# Editing a nanobody against a response regulator domain

This site asks a binder to solve two chemical problems at once. A single helix presents charged side chains, which need polar partners, right beside greasy ones, which favor being covered. The target is a response regulatory domain-containing protein from an unclassified Acidobacteriota bacterium, and the binder is a nanobody.

Target sequence: MEPRPTLLVAEPEPLQALSVRKLVLETGKFNVLTAHSTREGVDIFHLFPNITAAILVGESEIDCDKVASAIKGATDKAPVIYLHASIGGRCTRADHDLSSHEPEALLELVRSLFGDPRQIESPSKCA

Starting nanobody: QVQLQESGGGLVQAGGSLRLSCAVSGITVSTYSMYWYRQAPGKQRELVAIITLEGQTAYADSAKGRFTISRDNTKNTVYLQMDNLKPEDTAVYYCNALRGDDDYWGQGTQVTVSS

Co-folded model of the target and the binder:
């Protein structure tokens, strides 16, 4: 009901139609949209008006610098978080760089940037 | 072997409605992001709507509030419900299936909205 921050996750084709990153972030009460190619990532960012941040996994179908460049061309308000899958992976346009194997670190970063949606949704606390 | 076949186009008066169908064979639509595009005479092809493999939908500003994309996984078919049609909606409408390097297009169906 209440608007939650919406995150774009661009990652390779899901093996079993399940995304661990989506699951972890949604458990933290973020809305998640997924993209599985460079073109899809750019299209979703442009069509969905309230994407707060983009999380781009460094894999062959996802050209992080192309997606990040499209995002930065449209706004300077959406951070780009690169998830490196290999030691040599780079995304020069990204604002943050984390390991793709640490989904808890991703959740912590997103909370540090945008707050914890559970606390935003429950402002009337009494001691 | 992959085929996307659009149907449901035609001539309609302004304010009317049409439902486009995209019947798909050779792939499973639920594992692809499915798009509707359109191209009017003398204009570039433009994105109209997307339904992601996870079922999230979004629309171009020109379609928002009037068009609804949906899919029926048991029929392997994607739909575009178009309501309150305007002459500016006149175009050939294309279905597109995208997953990684897989980028499949239908041949299109003509929609003509008369004033």
């Amino acid at each position: 009901m209440e608007p939650r921050p919406t995150l774009l996750v661009a990652e390779p084709e899901p093996l079993q139609a399940l995304s661990v990153r989506k699951l972890v972030l949604e458990t933290g009460k973020f809305n998640v949209l997924t993209a599985h190619s460079t073109r899809e990532g750019v299209d979703i960012f442009h069509l969905f008006p309230n994407i707060t941040a983009a999380i781009l996994v460094g894999e062959s179908e996802i050209d992080c610098d192309k997606v990040a460049s499209a995002i930065k061309g449209a706004t300077d308000k959406a951070p780009v978080i690169y998830l490196h899958a290999s030691i040599g992976g780079r995304c020069t346009r990204a604002d943050h760089d984390l390991s793709s194997h640490e989904p808890e670190a991703l959740l912590e970063l997103v909370r540090s940037l945008f707050g914890d949606p559970r606390q935003i949704e429950s402002p009337s606390k009494c001691a | 072997q992959v085929q996307l076949q659009e149907s449901g186009g035609g001539l309609v008066q302004a304010g009317g409605s049409l439902r486009l169908s995209c019947a798909v064979s050779g792939i499973t639509v639920s594992t692809y992001s499915m798009y509707w595009y359109r191209q009017a005479p003398g204009k570039q092809r433009e994105l109209v709507a997307i339904i992601t493999l996870e079922g999230q939908t979004a629309y171009a500003d020109s379609a928002k509030g009037r068009f609804t994309i949906s899919r029926d996984n048991t029929k392997n078919t994607v739909y575009l419900q178009m309501d309150n049609l305007k002459p500016e909606d006149t175009a050939v409408y294309y279905c597109n299936a995208l997953r990684g390097d897989d980028d499949y297009w239908g041949q299109g169906t003509q929609v003509t909205v008369s004033s």

Every structure and binding outcome here is computed, and none is measured. Residues are numbered sequentially along each chain, not by an antibody scheme.

The target's charged stretch is Arg39, Glu40 and Asp43, and its greasy patch is Leu33, Ile44, Leu47 and Phe48. Each round makes two edits to the nanobody and compares the result with the incumbent, the best design so far.

## Round 1: leucine 53 to tyrosine, leucine 98 to tyrosine

Q: The binder's Leu53 in CDR2 rests on target His36, and its Leu98 in CDR3 on target Arg39 and Glu40. Would these edits hurt binding?

A: Yes, they're predicted to hurt badly, and the variant finds no convincing pose. Rigid rings may fit poorly where the leucines sit.

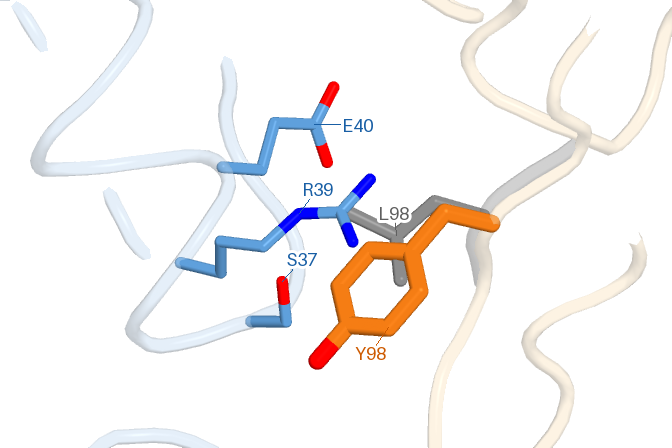
Leucine 98 to tyrosine, overlaid on the incumbent's pose near target Ser37, Arg39 and Glu40, with the old side chain gray, the new orange and the target blue. Only one of the repeated predictions is pictured each time, with dashes for its possible hydrogen bonds; the text follows the consensus of the predictions, so the two can differ.

## Round 2: threonine 52 to histidine, alanine 58 to tryptophan

Q: In CDR2, Thr52 grazes target Thr34, Glu40 and Ile44, while Ala58 meets target Leu47 and Phe48. What's the binding outcome?

A: A large predicted reduction, with no reliable pose. Both edits add bulk, so crowding is plausible.

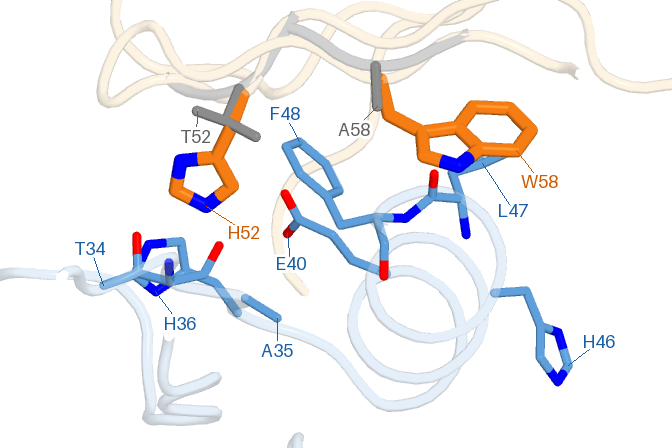
Threonine 52 to histidine and alanine 58 to tryptophan, overlaid on the incumbent's pose near target Thr34, Glu40, Leu47 and Phe48.

## Round 3: glutamine 56 to threonine, arginine 99 to histidine

Q: Gln56 in CDR2 lies against target Leu33, and Arg99 in CDR3 against target Glu13. Do these edits hurt binding?

A: Yes, predicted binding falls sharply and the placement becomes uncertain. Shorter side chains may not reach, and histidine largely gives up the positive charge beside the target's glutamate.

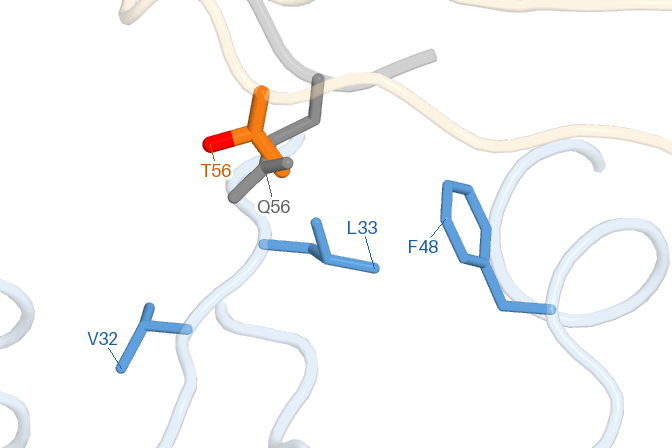
Glutamine 56 to threonine, with target Val32, Leu33 and Phe48.

## Round 4: tyrosine 35 to histidine, isoleucine 50 to threonine

Q: Tyr35 in CDR1 touches and hydrogen-bonds to target Asp43. Ile50 in CDR2 covers target Ile44 and Leu47. Which way does binding move?

A: Steeply downward in the prediction, without a trustworthy pose. Histidine may fall short of the aspartate, and threonine brings a hydroxyl to a greasy surface.

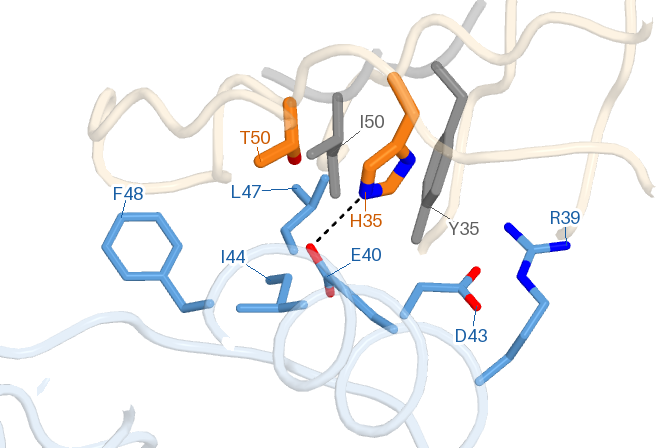
Tyrosine 35 to histidine and isoleucine 50 to threonine, with target Asp43, Ile44 and Leu47.

## Round 5: glutamate 54 to arginine, asparagine 96 to serine

Q: Glu54 in CDR2 hydrogen-bonds to target Thr34 and His36, and Asn96 in CDR3 to target Arg39. Are these edits deleterious?

A: Yes, strongly so by prediction, and no clear pose emerges. Arginine cannot accept hydrogen bonds as glutamate does, though the serine could also be responsible.

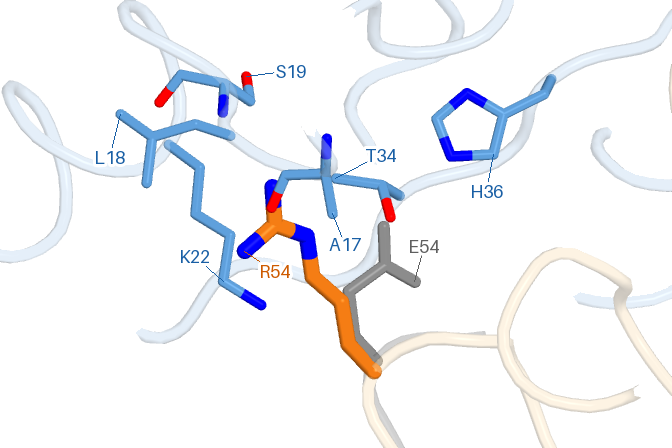
Glutamate 54 to arginine, overlaid on the incumbent's pose near target Lys22, Thr34 and His36.

## Round 6: tyrosine 35 to lysine, threonine 52 to lysine

Q: Tyr35 bonds to target Asp43, and Thr52 brushes target Thr34, Glu40 and Ile44. Is this pair enhancing, neutral or detrimental?

A: Highly detrimental to modelled affinity, with the docking unresolved. Lysines look suited to the target's acids, but they are costly to bury, and target Arg39 is nearby.

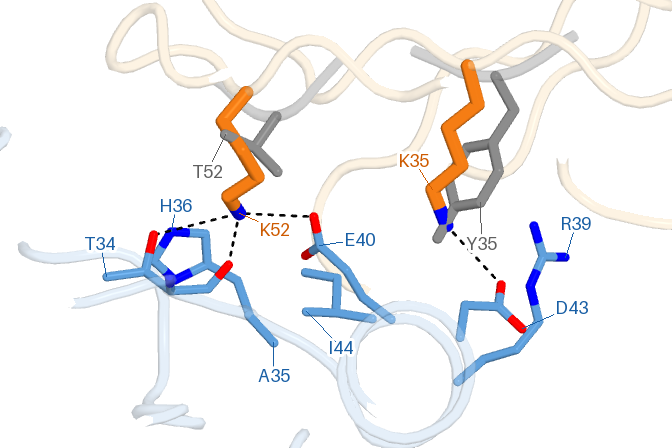
Tyrosine 35 to lysine and threonine 52 to lysine, with target Arg39, Glu40 and Asp43.

## Round 7: asparagine 96 to aspartate, leucine 98 to tryptophan

Q: Asn96 bonds to target Arg39, and Leu98 leans on target Arg39 and Glu40. Would these edits hurt binding?

A: Yes, they're predicted to hurt greatly, leaving no dependable pose. Aspartate could in principle pair with the arginine, but any benefit may be swamped by tryptophan's bulk.

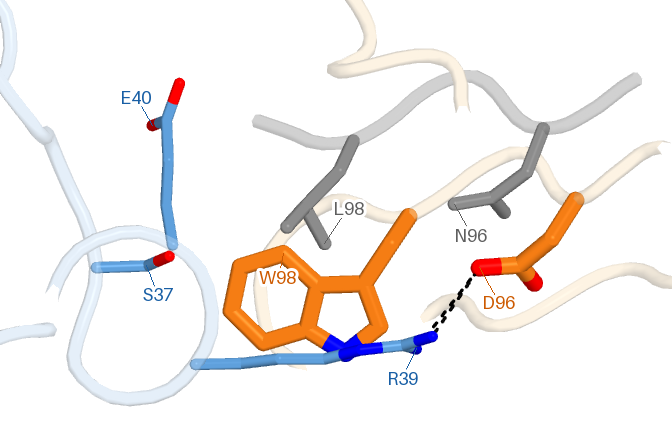
Asparagine 96 to aspartate and leucine 98 to tryptophan, with target Ser37, Arg39 and Glu40.

## Round 8: leucine 53 to tyrosine, glutamate 54 to aspartate

Q: Leu53 and Glu54 both meet target His36, and Glu54 also bonds to target Thr34. What's the binding outcome?

A: A large predicted reduction, with the pose in doubt. Aspartate keeps the charge but loses reach, which may matter, and the tyrosine remains a suspect.

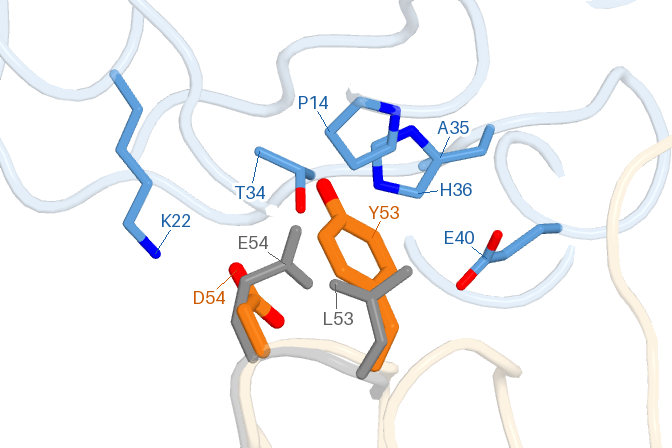
Leucine 53 to tyrosine and glutamate 54 to aspartate, overlaid on the incumbent's pose near target Thr34 and His36.

## Round 9: isoleucine 50 to leucine, leucine 98 to methionine

Q: Ile50 sits on target Ile44 and Leu47, and Leu98 on target Arg39 and Glu40. Do these edits hurt binding?

A: Yes, predicted binding drops heavily, and the variant cannot be placed with confidence. Both edits stay hydrophobic, so exact shape may matter at one or both positions.

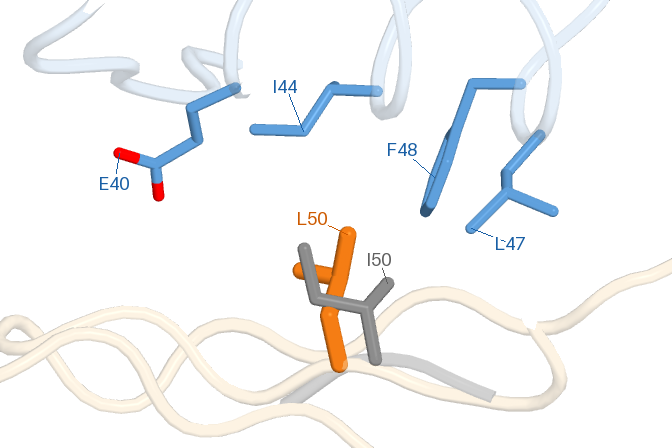
Isoleucine 50 to leucine, with target Glu40, Ile44, Leu47 and Phe48.

## Round 10: alanine 58 to tryptophan, asparagine 96 to glutamine

Q: Ala58 touches target Leu47 and Phe48, and Asn96 bonds to target Arg39. Which way does binding move?

A: Downward in the prediction, though less steeply, and the pose is again unsettled. Tryptophan 58 now appears in two weaker variants, hinting that it is too large.

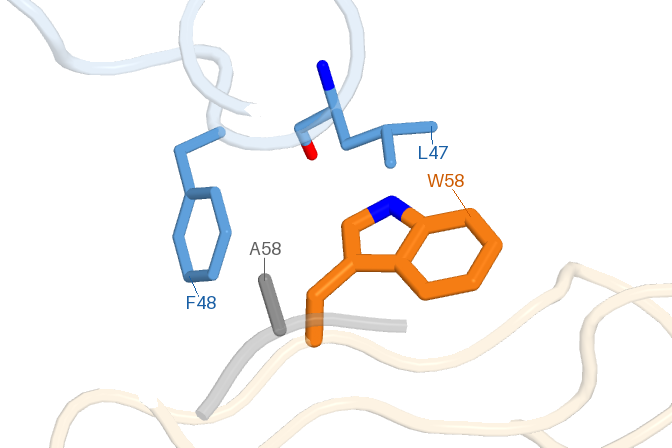
Alanine 58 to tryptophan, with target Leu47 and Phe48.

## Round 11: leucine 53 to tyrosine, threonine 57 to asparagine

Q: Leu53 rests on target His36, and Thr57 in CDR2 just brushes target Phe48. Are these edits deleterious?

A: Yes, they're predicted to be. Both new residues keep the old contacts, but two hydrogen bonds vanish: binder Tyr35 to target Asp43, and binder Glu54 to target His36. The ring may nudge the binder out of position.

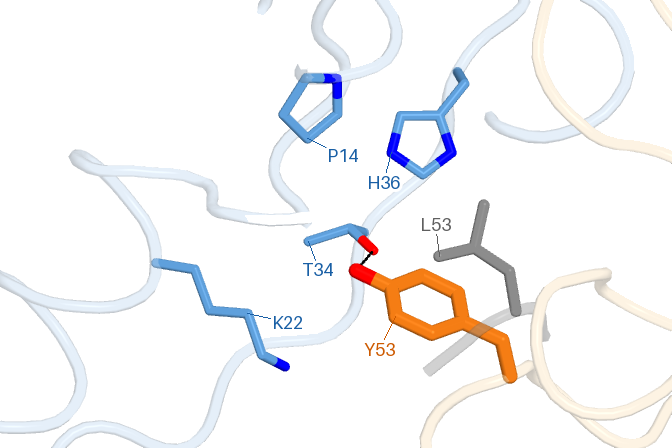
Leucine 53 to tyrosine, with target Pro14, Lys22, Thr34 and His36.

## Round 12: tyrosine 59 to tryptophan, asparagine 96 to proline

Q: Tyr59 in CDR2 skims target Leu47, and Asn96 bonds to target Arg39. Is this pair enhancing, neutral or detrimental?

A: Neutral by prediction, so the incumbent stays. Neither new residue holds a steady contact, and the two hydrogen bonds lost in round 11 go too. New packing may compensate: binder Tyr32, Ile50 and Thr52 meet target Glu13, Phe48 and Leu33, respectively. The Asn96 bond is apparently dispensable here.

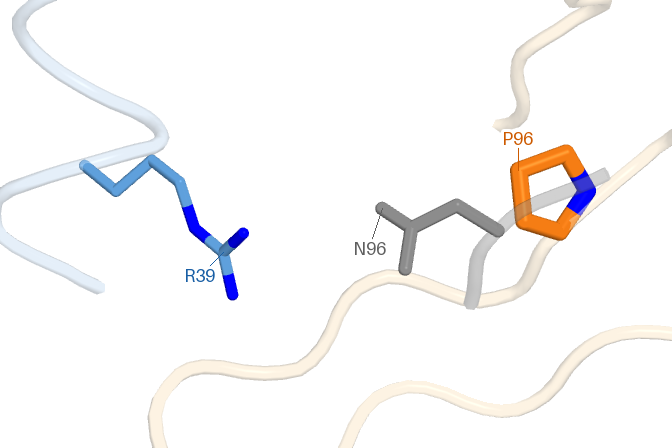
Asparagine 96 to proline, with target Arg39.

## Round 13: threonine 28 to leucine, alanine 58 to phenylalanine

Q: Thr28 in CDR1 has no lasting target contact, while Ala58 touches target Leu47 and Phe48. Would these edits hurt binding?

A: No, they should help greatly, and this becomes the incumbent. Phe58 spans target Leu33, Ile44, Leu47 and Phe48. Binder Ile50 gains contact with target Asp43, while binder Glu54 loses its bond to target Thr34. Leu28 stays off the interface, so a ring that fits the greasy patch is the likelier cause, though neither edit is tested alone.

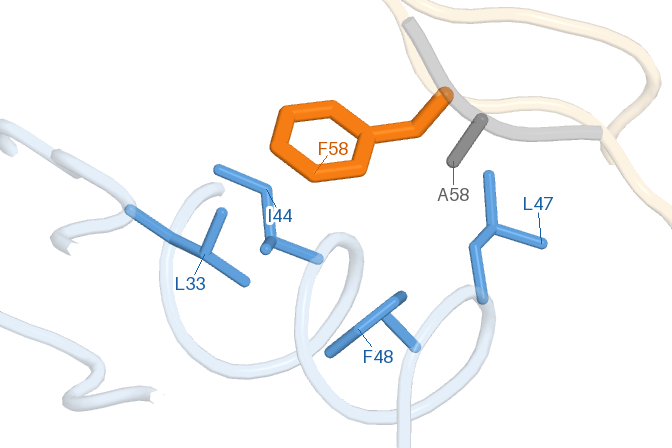
Alanine 58 to phenylalanine, with target Leu33, Ile44, Leu47 and Phe48.

## Round 14: threonine 52 to glycine, glycine 100 to histidine

Q: Thr52 grazes target Thr34, Glu40 and Ile44, and Gly100 in CDR3 grazes target Ser37 and Glu61. What's the binding outcome?

A: A predicted improvement, and both edits carry forward. His100 settles against target Glu61, a reasonable partner for its polar ring, while Gly52 only brushes target Glu40. Either the added contact or the room freed at position 52 could explain the gain.

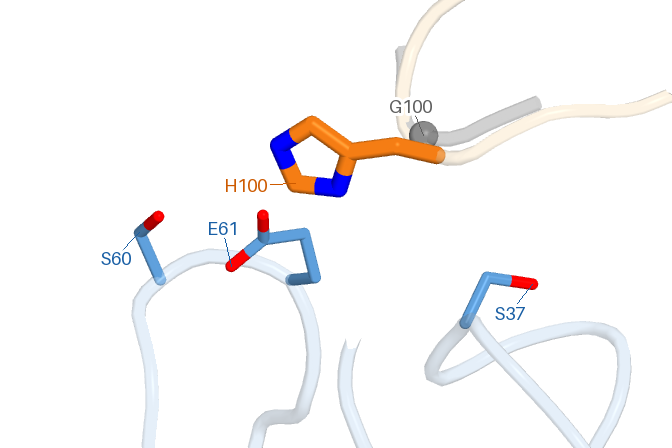
Glycine 100 to histidine, with target Ser37, Ser60 and Glu61.

## Round 15: serine 33 to threonine, asparagine 96 to threonine

Q: The binder's Ser33 in CDR1 hydrogen-bonds to target Glu40, and its Asn96 to target Arg39. Do these edits hurt binding?

A: Yes, predicted binding suffers badly. Thr33 keeps its bond and adds packing on target Glu40, while Thr96 loses touch with the target. Round 12 tolerates losing that same bond, so the contacts don't fully explain this drop.

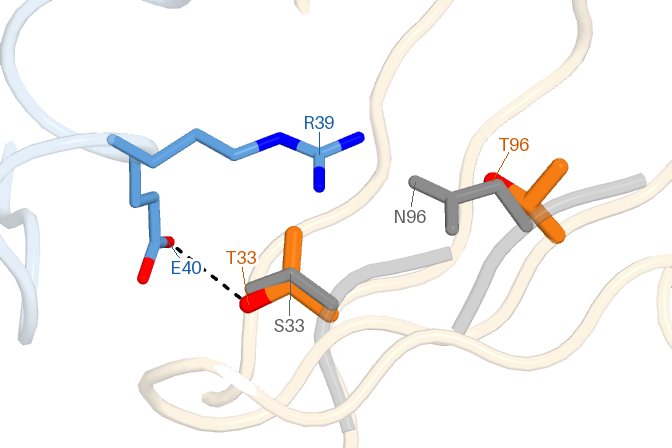
Serine 33 to threonine and asparagine 96 to threonine, with target Arg39 and Glu40.

## Round 16: phenylalanine 58 to leucine, arginine 99 to glutamate

Q: In the incumbent, Phe58 covers target Leu33, Ile44 and Leu47, and Arg99 lies against target Glu13. Which way does binding move?

A: Sharply downward in the prediction. Leu58 reaches only target Leu47, and Glu99 shifts onto target His36, close to the like charge of target Glu40. Hydrogen bonds also reshuffle, with binder Tyr37 replacing Tyr35 at target Asp43. Lost coverage and repulsion probably both contribute.

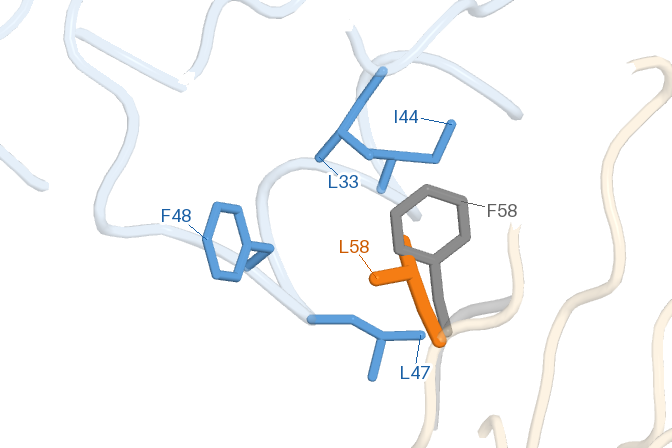
Phenylalanine 58 to leucine, with target Leu33, Ile44, Leu47 and Phe48.

## Round 17: tyrosine 35 to arginine, leucine 53 to proline

Q: Tyr35 bonds to target Asp43, and Leu53 now touches target Glu13 and His36. Are these edits deleterious?

A: Yes, severely so by prediction. Arg35 forms a salt bridge with target Asp43 but also approaches target Arg39, and Pro53 meets target Pro14 and His36. Binder Asn96, Leu98 and Arg99 lose contacts with target Arg39, Glu40 and Glu13, respectively. Repulsion between the arginines may unsettle CDR3, or proline may distort CDR2.

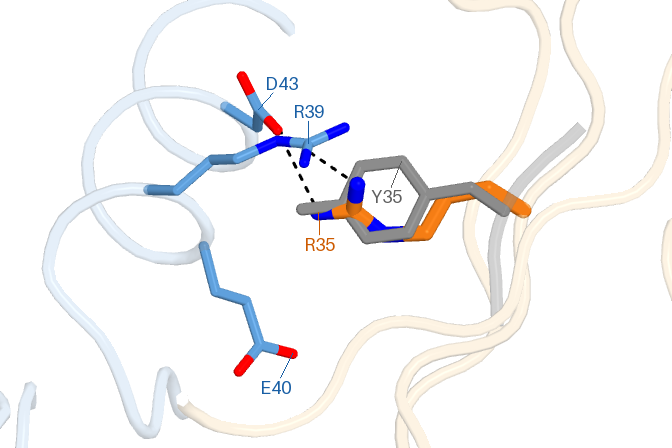
Tyrosine 35 to arginine, with target Arg39, Glu40 and Asp43.

## What this target wants

The best design comes from round 14 and carries threonine 28 to leucine, threonine 52 to glycine, alanine 58 to phenylalanine and glycine 100 to histidine. It is predicted to bind far better than the start, with a confidently modelled interface.

Final nanobody: QVQLQESGGGLVQAGGSLRLSCAVSGILVSTYSMYWYRQAPGKQRELVAIIGLEGQTFYADSAKGRFTISRDNTKNTVYLQMDNLKPEDTAVYYCNALRHDDDYWGQGTQVTVSS

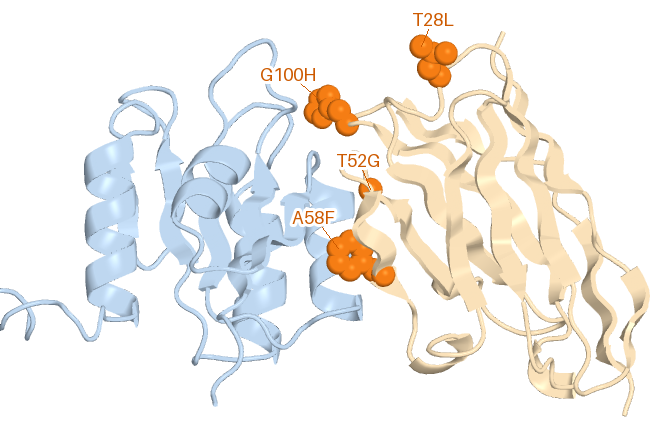
The final complex, with the target pale blue, the binder pale orange and the changed side chains as orange spheres.

Because edits come in pairs, preferences at single positions are inferences. On the greasy patch, the predictions favor phenylalanine at binder position 58, supported by Ile50 and framework Leu47. Variants with leucine or tryptophan at 58 fare worse.

Along the charged stretch, they favor neutral hydrogen-bonding groups, with binder Ser33 facing target Glu40 and Tyr35 facing target Asp43. Target Arg39 takes a salt bridge from binder Asp103, hydrogen bonds from Tyr37 and Asn96, and packing from Leu98.

Around the edges, they favor binder Leu53 and Glu54 at target His36, Gln56 bonding to the target's backbone, and Arg99 and His100 beside target Glu13 and Glu61.

The predictions argue against bulk at binder position 52, aromatic rings at 53 and 98, positive charge at 35 and negative charge at 99. With opposite charges so close together on this target, a side chain that attracts one can easily repel its neighbor.